# Recognition of a DUF2087 protein by a nanobody

The target was a DUF2087 domain-containing protein from Oscillospiraceae: MTAPELSAQEKERILRGAVSSLSPLRLKVLPSKTAKKLVVLEAVAELFYPGETYTQAEVNARLEEIYPDPVTLRRDLVDFHFLCRTSDGARYWRPEPMQK

The starting nanobody was: QVQLQESGGGLVQAGGSLRLSCAASAADVLLSPMGWYRQAPGKERAAAAAAYLFGSTYAADSVKGRFTISRDNAKNTVYLQMNSLKPEDTAVYYCAARLLFDGGYAYWGQGTQVTVSS

This is the structural model for those sequences.
Amino acid sequence: MTAPELSAQEKERILRGAVSSLSPLRLKVLPSKTAKKLVVLEAVAELFYPGETYTQAEVNARLEEIYPDPVTLRRDLVDFHFLCRTSDGARYWRPEPMQK
Amino acid sequence: QVQLQESGGGLVQAGGSLRLSCAASAADVLLSPMGWYRQAPGKERAAAAAAYLFGSTYAADSVKGRFTISRDNAKNTVYLQMNSLKPEDTAVYYCAARLLFDGGYAYWGQGTQVTVSS
């Protein structure tokens, strides 16, 4: 799921406003408004490589490097369809990104 | 508009090493992924390695363990360290990149020749 109504420049501005650093990635805030949240989640999904699966602990460990509440971030990634998971939560994966 | 400039190619003996660099013309854009494709004579262009903005990387099976990709996000520059080179690594290497938030066309460099002699 993306925020298709925003330009790339607008998305970049939103992301820059939500991070304390881009390299390394560090979030200072996870926006509560859906349009801004989607932009941040789209960027955060880049932490996961298409074609791999991850356990919940592996997902949390990667997210913890960028945000102190990895569980909330993981739930949002799943809720907004940037990550998929099995119903029992054993495996997570990034769906194929938009390809061109 | 993003332009990509490759450097670091050349002629090397088998077993040797080369380091390729690719810099984007504008440092203020968010590019993900940035990486390298290669095209050997008579073959289709194929992905060799890519680095995503926030740390994930990809390497083709044929180069895993020998090629290491890295990037400097502040400079929008990606590096390909190529070790233990083999004659079959001989190809034109093309830098490629996409905008993080716009899944449009990839930007491509002009290519740099890598030749590995026996």

The site combined helical surface with neighbouring loops. From the nanobody's CDR3, Phe101 lay among target helix residues Ala8, Lys11, Glu12, Leu15, Val39 and Glu42. From CDR2, Phe54 rested on target Leu22, Leu25, Ala43 and Glu46, while Tyr52, Ser56 and Tyr58 gathered around target Tyr49. CDR1 supplied hydrogen bonds to target Arg16 and Glu46.

Every structure and outcome here was computed, and none was measured in the laboratory. Residues are numbered sequentially along each chain and belong to the nanobody unless labelled as the target's. Each design was made from, and compared with, the best so far, called the incumbent.

## Design 1

Leu30Val, Ser32Arg, Tyr58Leu and Phe101Gln together ranked far worse than the start. No reliable pose emerged. Glutamine probably covered the helical patch less well than the Phe101 ring, and arginine may have been too long to replace Ser32 beside target Glu46.

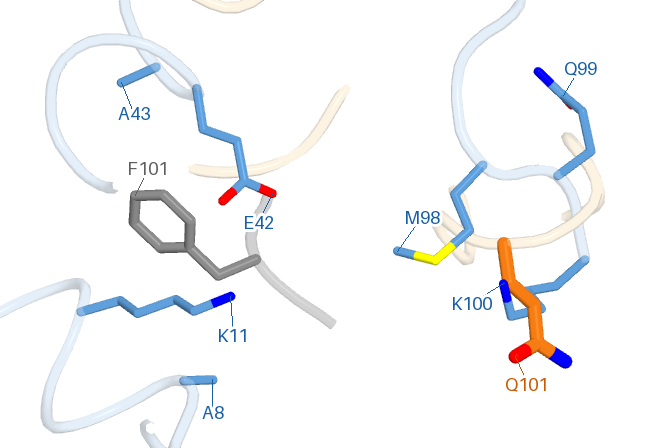
Phe101Gln is overlaid on the earlier pose near target Ala8, Lys11 and Glu42, with the old side chain gray, the new one orange and target residues blue. These views use one predicted model apiece and draw its polar contacts as dashes; the text follows the consensus of the predictions, so the two can differ.

## Design 2

Arg98Trp with Phe101Glu was predicted to diminish binding sharply. The nanobody could not be placed with confidence. Arg98 had only grazed target Lys100, so suspicion fell on exchanging a well-packed ring for a negative charge near target Glu12 and Glu42.

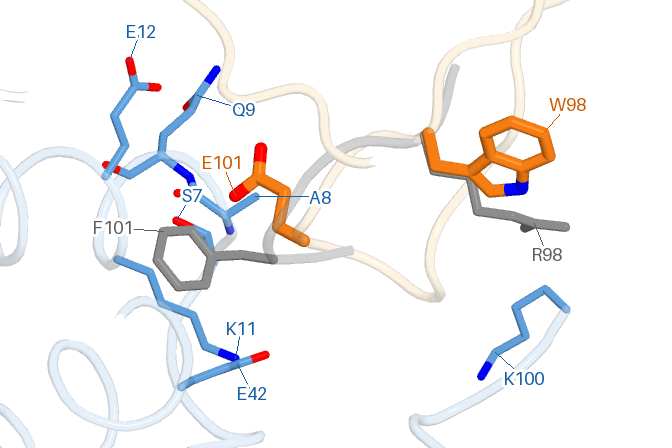
Phe101Glu and Arg98Trp are overlaid on the earlier pose with target Glu12, Glu42 and Lys100.

## Design 3

Tyr52Phe, Leu53Lys, Thr57Ile and Gly103Ser came out ahead in the prediction, and all were carried forward. Ring 52, now lacking its hydroxyl, left target Tyr49 for target Glu46, Pro50, Arg94 and Pro97, while Ile57 settled against target Tyr49. The backbones of Lys53, Phe54 and Ser56 gained hydrogen bonds to target Glu46, although Leu100 lost its packing there. A closer fit of CDR2 plausibly explained the gain, but no single mutation could be credited.

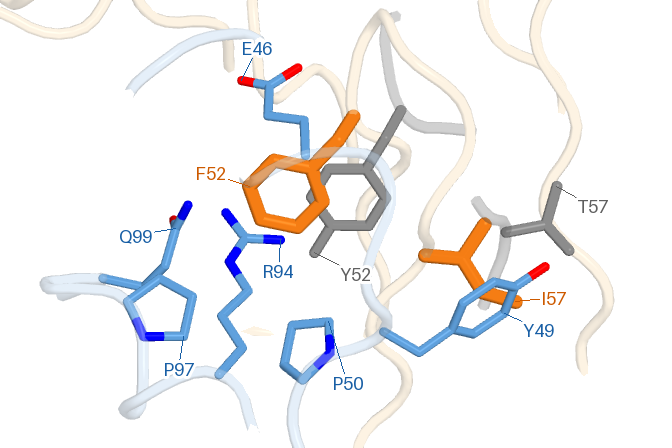
Tyr52Phe and Thr57Ile are shown with target Glu46, Tyr49, Pro50, Arg94 and Pro97.

## Design 4

Predicted affinity was far lower with Asp28Asn, Val29Leu, Ser56Asn and Ile57Thr. The pose was uncertain. In the incumbent, Ser56 hydrogen-bonded to target Arg94 and the backbone of target Glu46 and Phe48, an arrangement that the longer asparagine may have disturbed.

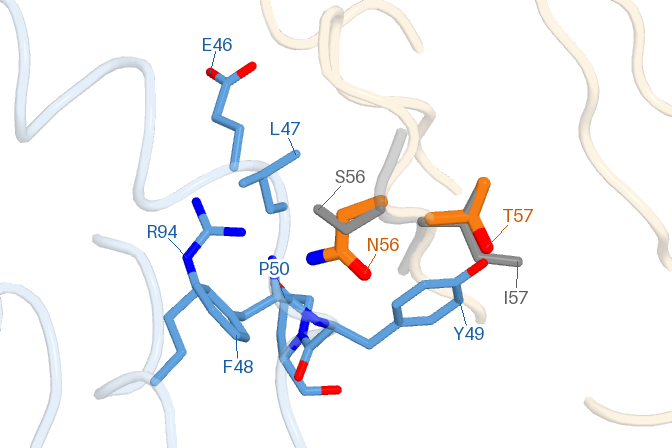
Ser56Asn and Ile57Thr are overlaid on the earlier pose with target Glu46, Tyr49 and Arg94.

## Design 5

Ser32Thr, Phe54Tyr, Ile57Leu and Arg98Tyr underperformed heavily in silico. No dependable complex was modelled. Phe54 had lain against target Leu15, Leu22 and Leu25, a nonpolar setting where an added hydroxyl might lose its water without finding a partner.

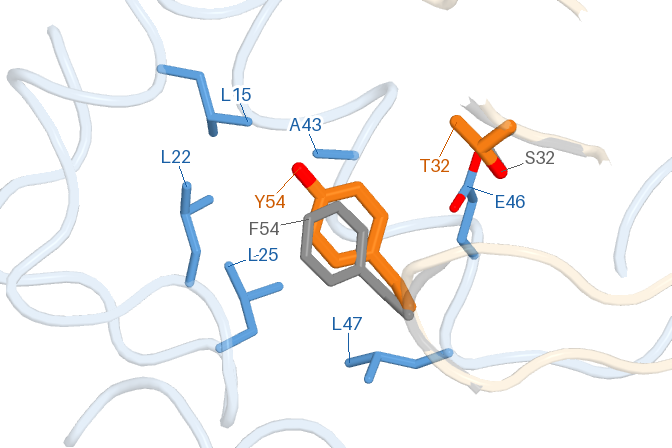
Phe54Tyr and Ser32Thr are overlaid on the earlier pose with target Leu15, Leu25 and Glu46.

## Design 6

With Ser56Val and Leu100His, the design ranked far worse. Its placement was unresolved. Leu100 had made only glancing contacts, so the likelier cause was valine, which branches close to the backbone and lacks serine's hydroxyl.

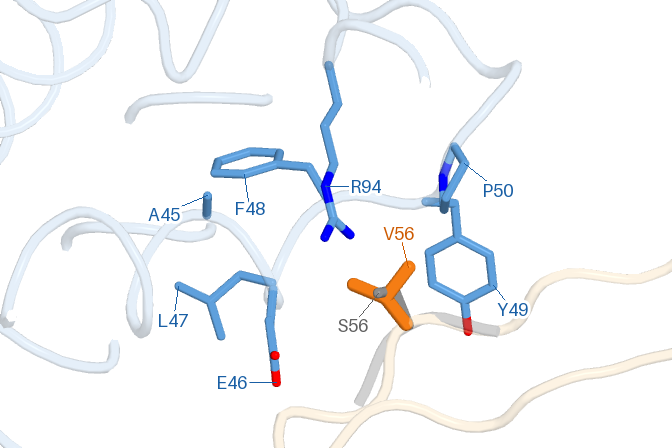
Ser56Val is overlaid on the earlier pose with target Glu46, Phe48 and Arg94.

## Design 7

Ser56Ile, Ile57Trp, Phe101Ile and Asp102Tyr fell far behind in the prediction. No trustworthy pose remained. The design had given up both the Ser56 hydroxyl and the ring on the target's helices, and either loss could have mattered.

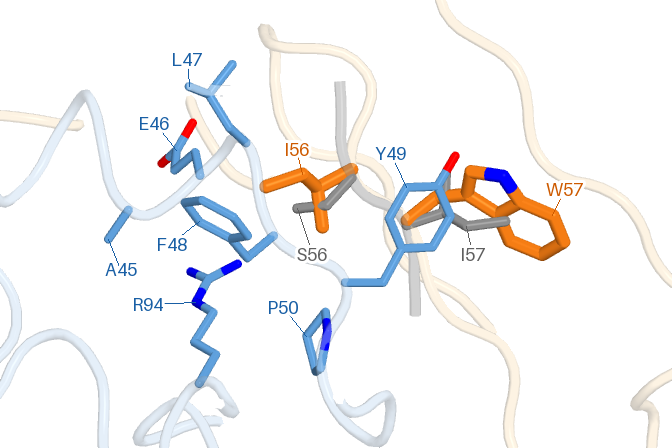
Ser56Ile and Ile57Trp are overlaid on the earlier pose with target Glu46 and Tyr49.

## Design 8

Leu30Ile and Arg98Leu gave much lower predicted affinity. Ile30 kept the packing on target Glu12, added a backbone hydrogen bond to it and reached target Arg16. Position 98 had no persistent contact before or after. Ser56, however, lost its bonds to target Phe48 and Arg94, suggesting that gains in CDR1 could not repay a loosened CDR2.

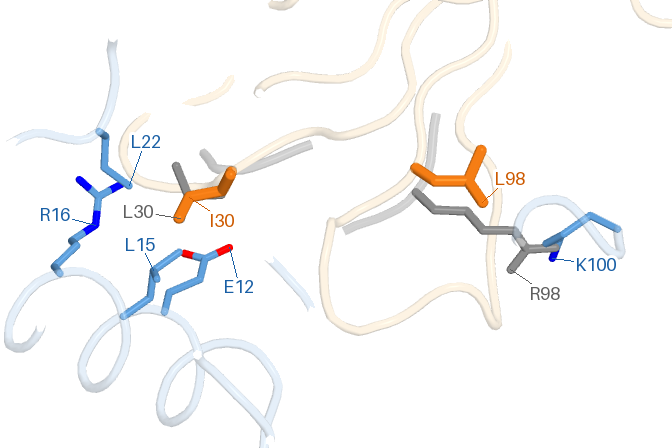
Leu30Ile and Arg98Leu are shown with target Glu12, Arg16 and Lys100.

## Design 9

Lys53Ser with Ser56Ala ranked worse. Position 53 lost its backbone bond to target Glu46, and Ala56 merely rested on target Leu47, making none of serine's hydrogen bonds. The pose shifted, and Phe52 traded target Pro50, Arg94 and Pro97 for target Tyr49. The lost bonds may have held the loop in register.

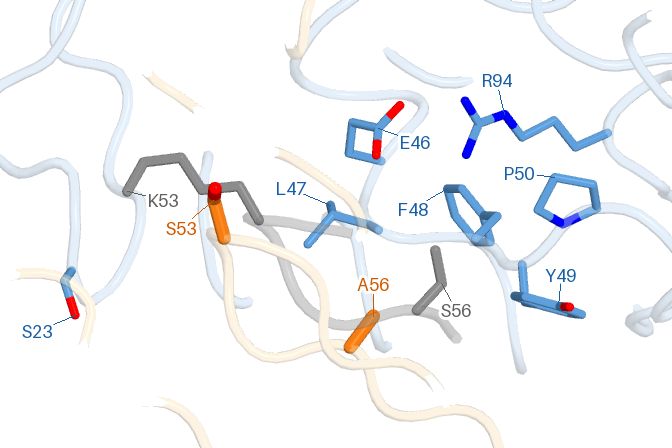
Ser56Ala and Lys53Ser are shown with target Glu46, Leu47 and Arg94.

## Design 10

Asp28Gly, Val29Ile, Leu100Tyr and Asp102Phe were predicted to diminish binding greatly. The model settled on no clear pose. None of the original residues had more than brushed the target, so their contacts did not explain the loss.

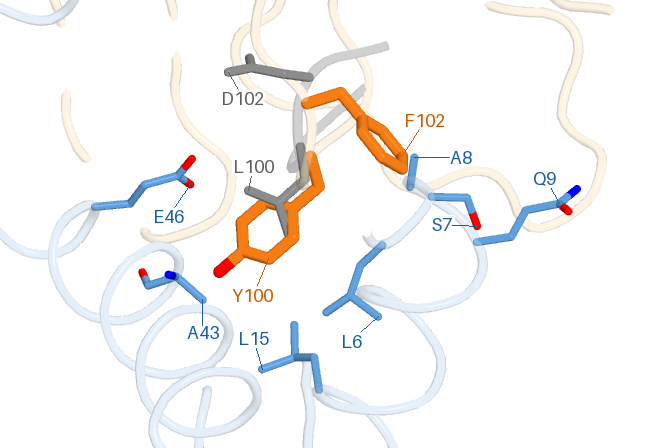
Leu100Tyr and Asp102Phe are overlaid on the earlier pose with target Ala8, Leu15 and Glu46.

## Design 11

Asp28Thr and Tyr105Met outperformed the incumbent in silico, and both were kept. Threonine grazed target Arg16 just as aspartate had, and position 105 made no lasting contact in either form. The contacts left this gain unexplained.

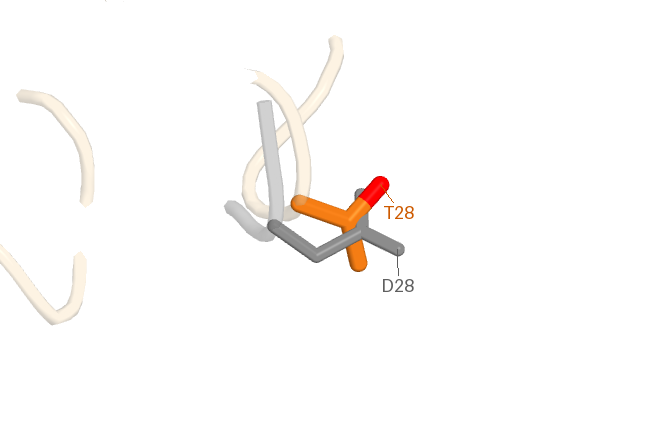
Asp28Thr is shown with no target residue near enough to draw.

## Design 12

Leu30Asn, Pro33Lys, Phe52Ile and Tyr58Ile ranked far worse. The complex could not be modelled reliably. In the incumbent, Pro33, Phe52 and Tyr58 all touched target Met98, and both aromatic rings met target Pro50. Isoleucines probably matched this surface less well than flat rings.

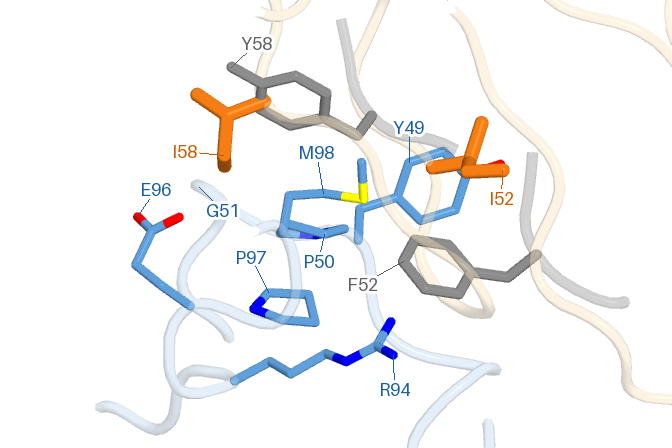
Phe52Ile and Tyr58Ile are overlaid on the earlier pose with target Pro50, Pro97 and Met98.

## Design 13

Leu31Ile with Phe101Tyr was predicted to boost binding, and this design became the incumbent. Tyr101 retained phenylalanine's packing and added a hydrogen bond to the backbone of target Val39. Elsewhere, Arg98 gained contact with target Gln99 and Pro33 left target Met98. The new bond was a plausible cause, although Ile31, itself without a stable contact, may have helped indirectly.

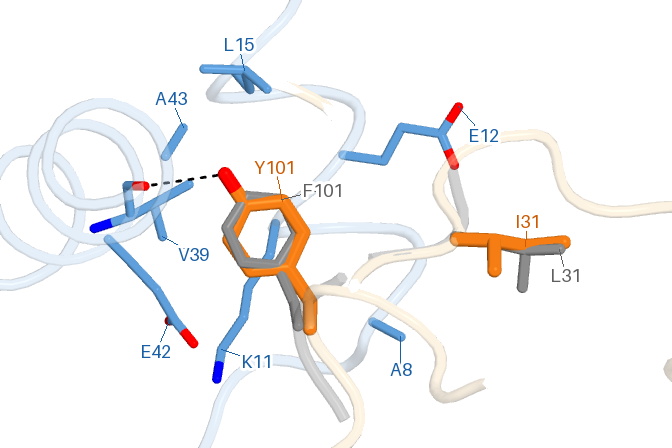
Phe101Tyr and Leu31Ile are shown with target Lys11, Leu15, Val39 and Glu42.

## Design 14

Phe52Val and Ser56Phe came out far behind in the prediction. In a shifted pose, Val52 lost the ring's contacts, and Phe56 lay on target Leu47, Glu65 and Ile66 without serine's hydrogen bonds. Ser32 lost its bond to target Glu46, and Lys53 approached target Arg94, probably adding charge repulsion.

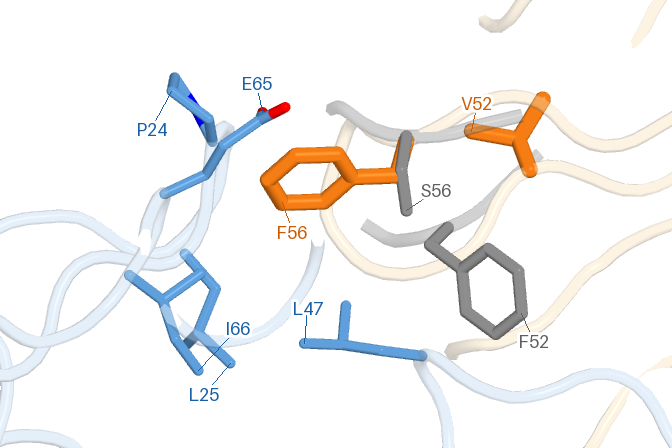
Ser56Phe and Phe52Val are shown near target Leu47, Glu65 and Ile66, with the old binder overlaid on the new pose.

## Design 15

For Phe52Ser with Ser56Gly, predicted affinity was far lower. Ser52 hydrogen-bonded to target Glu46 and Phe48, and Gly56 made backbone bonds with target Glu46 and Leu47. These apparently could not replace the ring's broad packing and the Ser56 link to target Arg94.

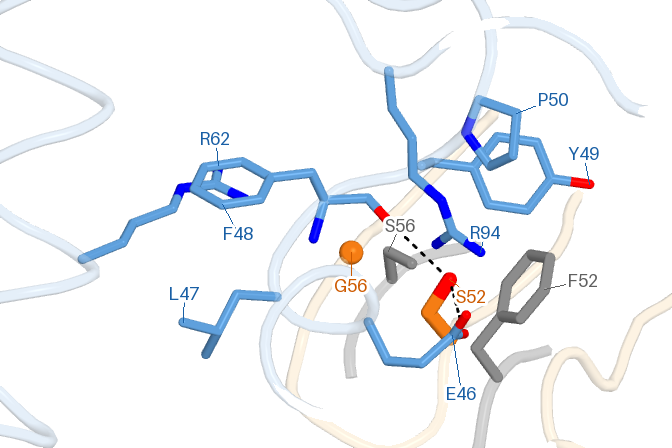
Ser56Gly and Phe52Ser are shown with target Glu46, Phe48, Pro50 and Arg94.

## Design 16

Lys53Phe and Arg98Gly underperformed by a wide margin in silico. No convincing pose was found. Lys53 had bonded to target Glu46 through its backbone, and Arg98 had leaned on target Gln99. Such modest side-chain roles explained little, though altered loop shapes may have contributed.

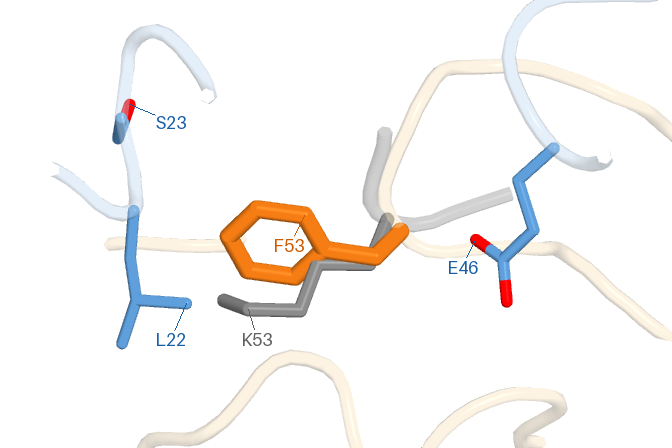
Lys53Phe is shown with target Leu22, Ser23 and Glu46.

## Design 17

The combination of Lys53Leu, Ser56Asn, Ile57Thr and Tyr101Phe ranked far worse. Phe101 still occupied the helical patch but lacked the bond to target Val39. Asn56 kept only a bond to the backbone of target Glu46. As the pose shifted, the Leu53 and Thr57 backbones bonded to target Ser23 and Tyr49, respectively, and Phe52 left target Pro50. Both loops may therefore have shared in the loss.

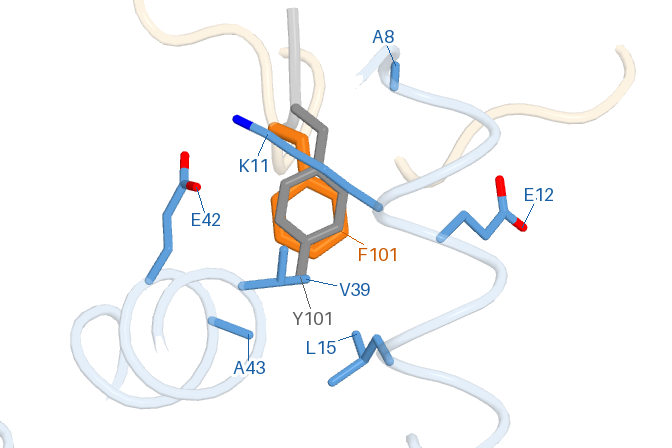
Tyr101Phe is shown with target Leu15, Val39, Glu42 and Ala43.

## Design 18

Thr28His, Leu30His, Phe54Lys and Tyr58Val lowered predicted affinity steeply. The binding geometry was uncertain. In the incumbent's pose, Lys54 would have carried a charge in among the target's leucines, and Val58 would probably have fallen short of target Pro50 and Met98.

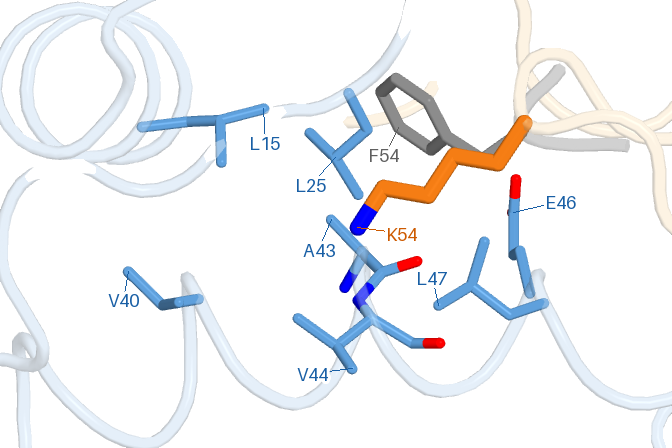
Phe54Lys is overlaid on the earlier pose with target Leu15, Leu25 and Ala43.

## Design 19

Leu30Asn, Ser32Tyr, Lys53His and Gly55Tyr were predicted to diminish binding severely. No pose could be assigned with confidence. Ser32 had bonded to target Glu46 and Gly55 had skimmed it, so two tyrosines may have crowded that region.

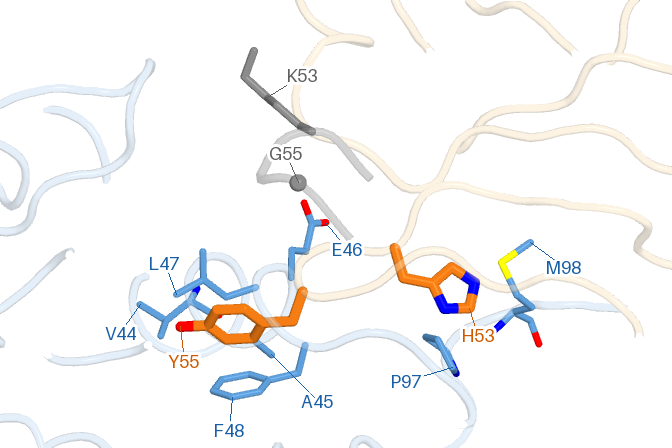
Gly55Tyr and Lys53His are overlaid on the earlier pose with target Glu46, Leu47 and Phe48.

## The resulting nanobody

Design 13 was the best overall: QVQLQESGGGLVQAGGSLRLSCAASAATVLISPMGWYRQAPGKERAAAAAAFKFGSIYAADSVKGRFTISRDNAKNTVYLQMNSLKPEDTAVYYCAARLLYDSGMAYWGQGTQVTVSS

It carried Asp28Thr, Leu31Ile, Tyr52Phe, Leu53Lys, Thr57Ile, Phe101Tyr, Gly103Ser and Tyr105Met. It ranked far better than the start, and its interface was predicted with confidence.

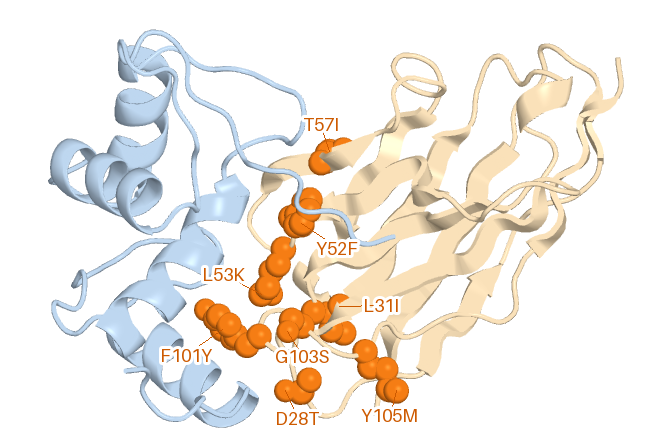
The final complex is shown with the target pale blue, the nanobody pale orange and the side chains that differ from the start as orange spheres.

## What the target wants from a binder

Because mutations always came in groups, preferences at single positions remained inferences. The predictions favored three aromatic anchors: Phe54 on the target's leucine-rich patch, Phe52 against target Pro50, Arg94, Pro97 and Met98, and Tyr101 on the helices, with a hydrogen bond to target Val39. Leu30, Ile57 and Tyr58 supplied flanking packing.

They also favored a compact polar network around target Glu46, built from Ser32, Ser56 and the CDR2 backbone. Position 56 appeared to need both small size and a hydroxyl, since every design with glycine, alanine, valine, isoleucine, asparagine or phenylalanine there ranked lower.

The predictions disfavored designs that removed the ring at 52, 58 or 101, added polarity at 54, or put bulk at 32, 55 or 56. New contacts elsewhere did not make up for a disrupted CDR2 network.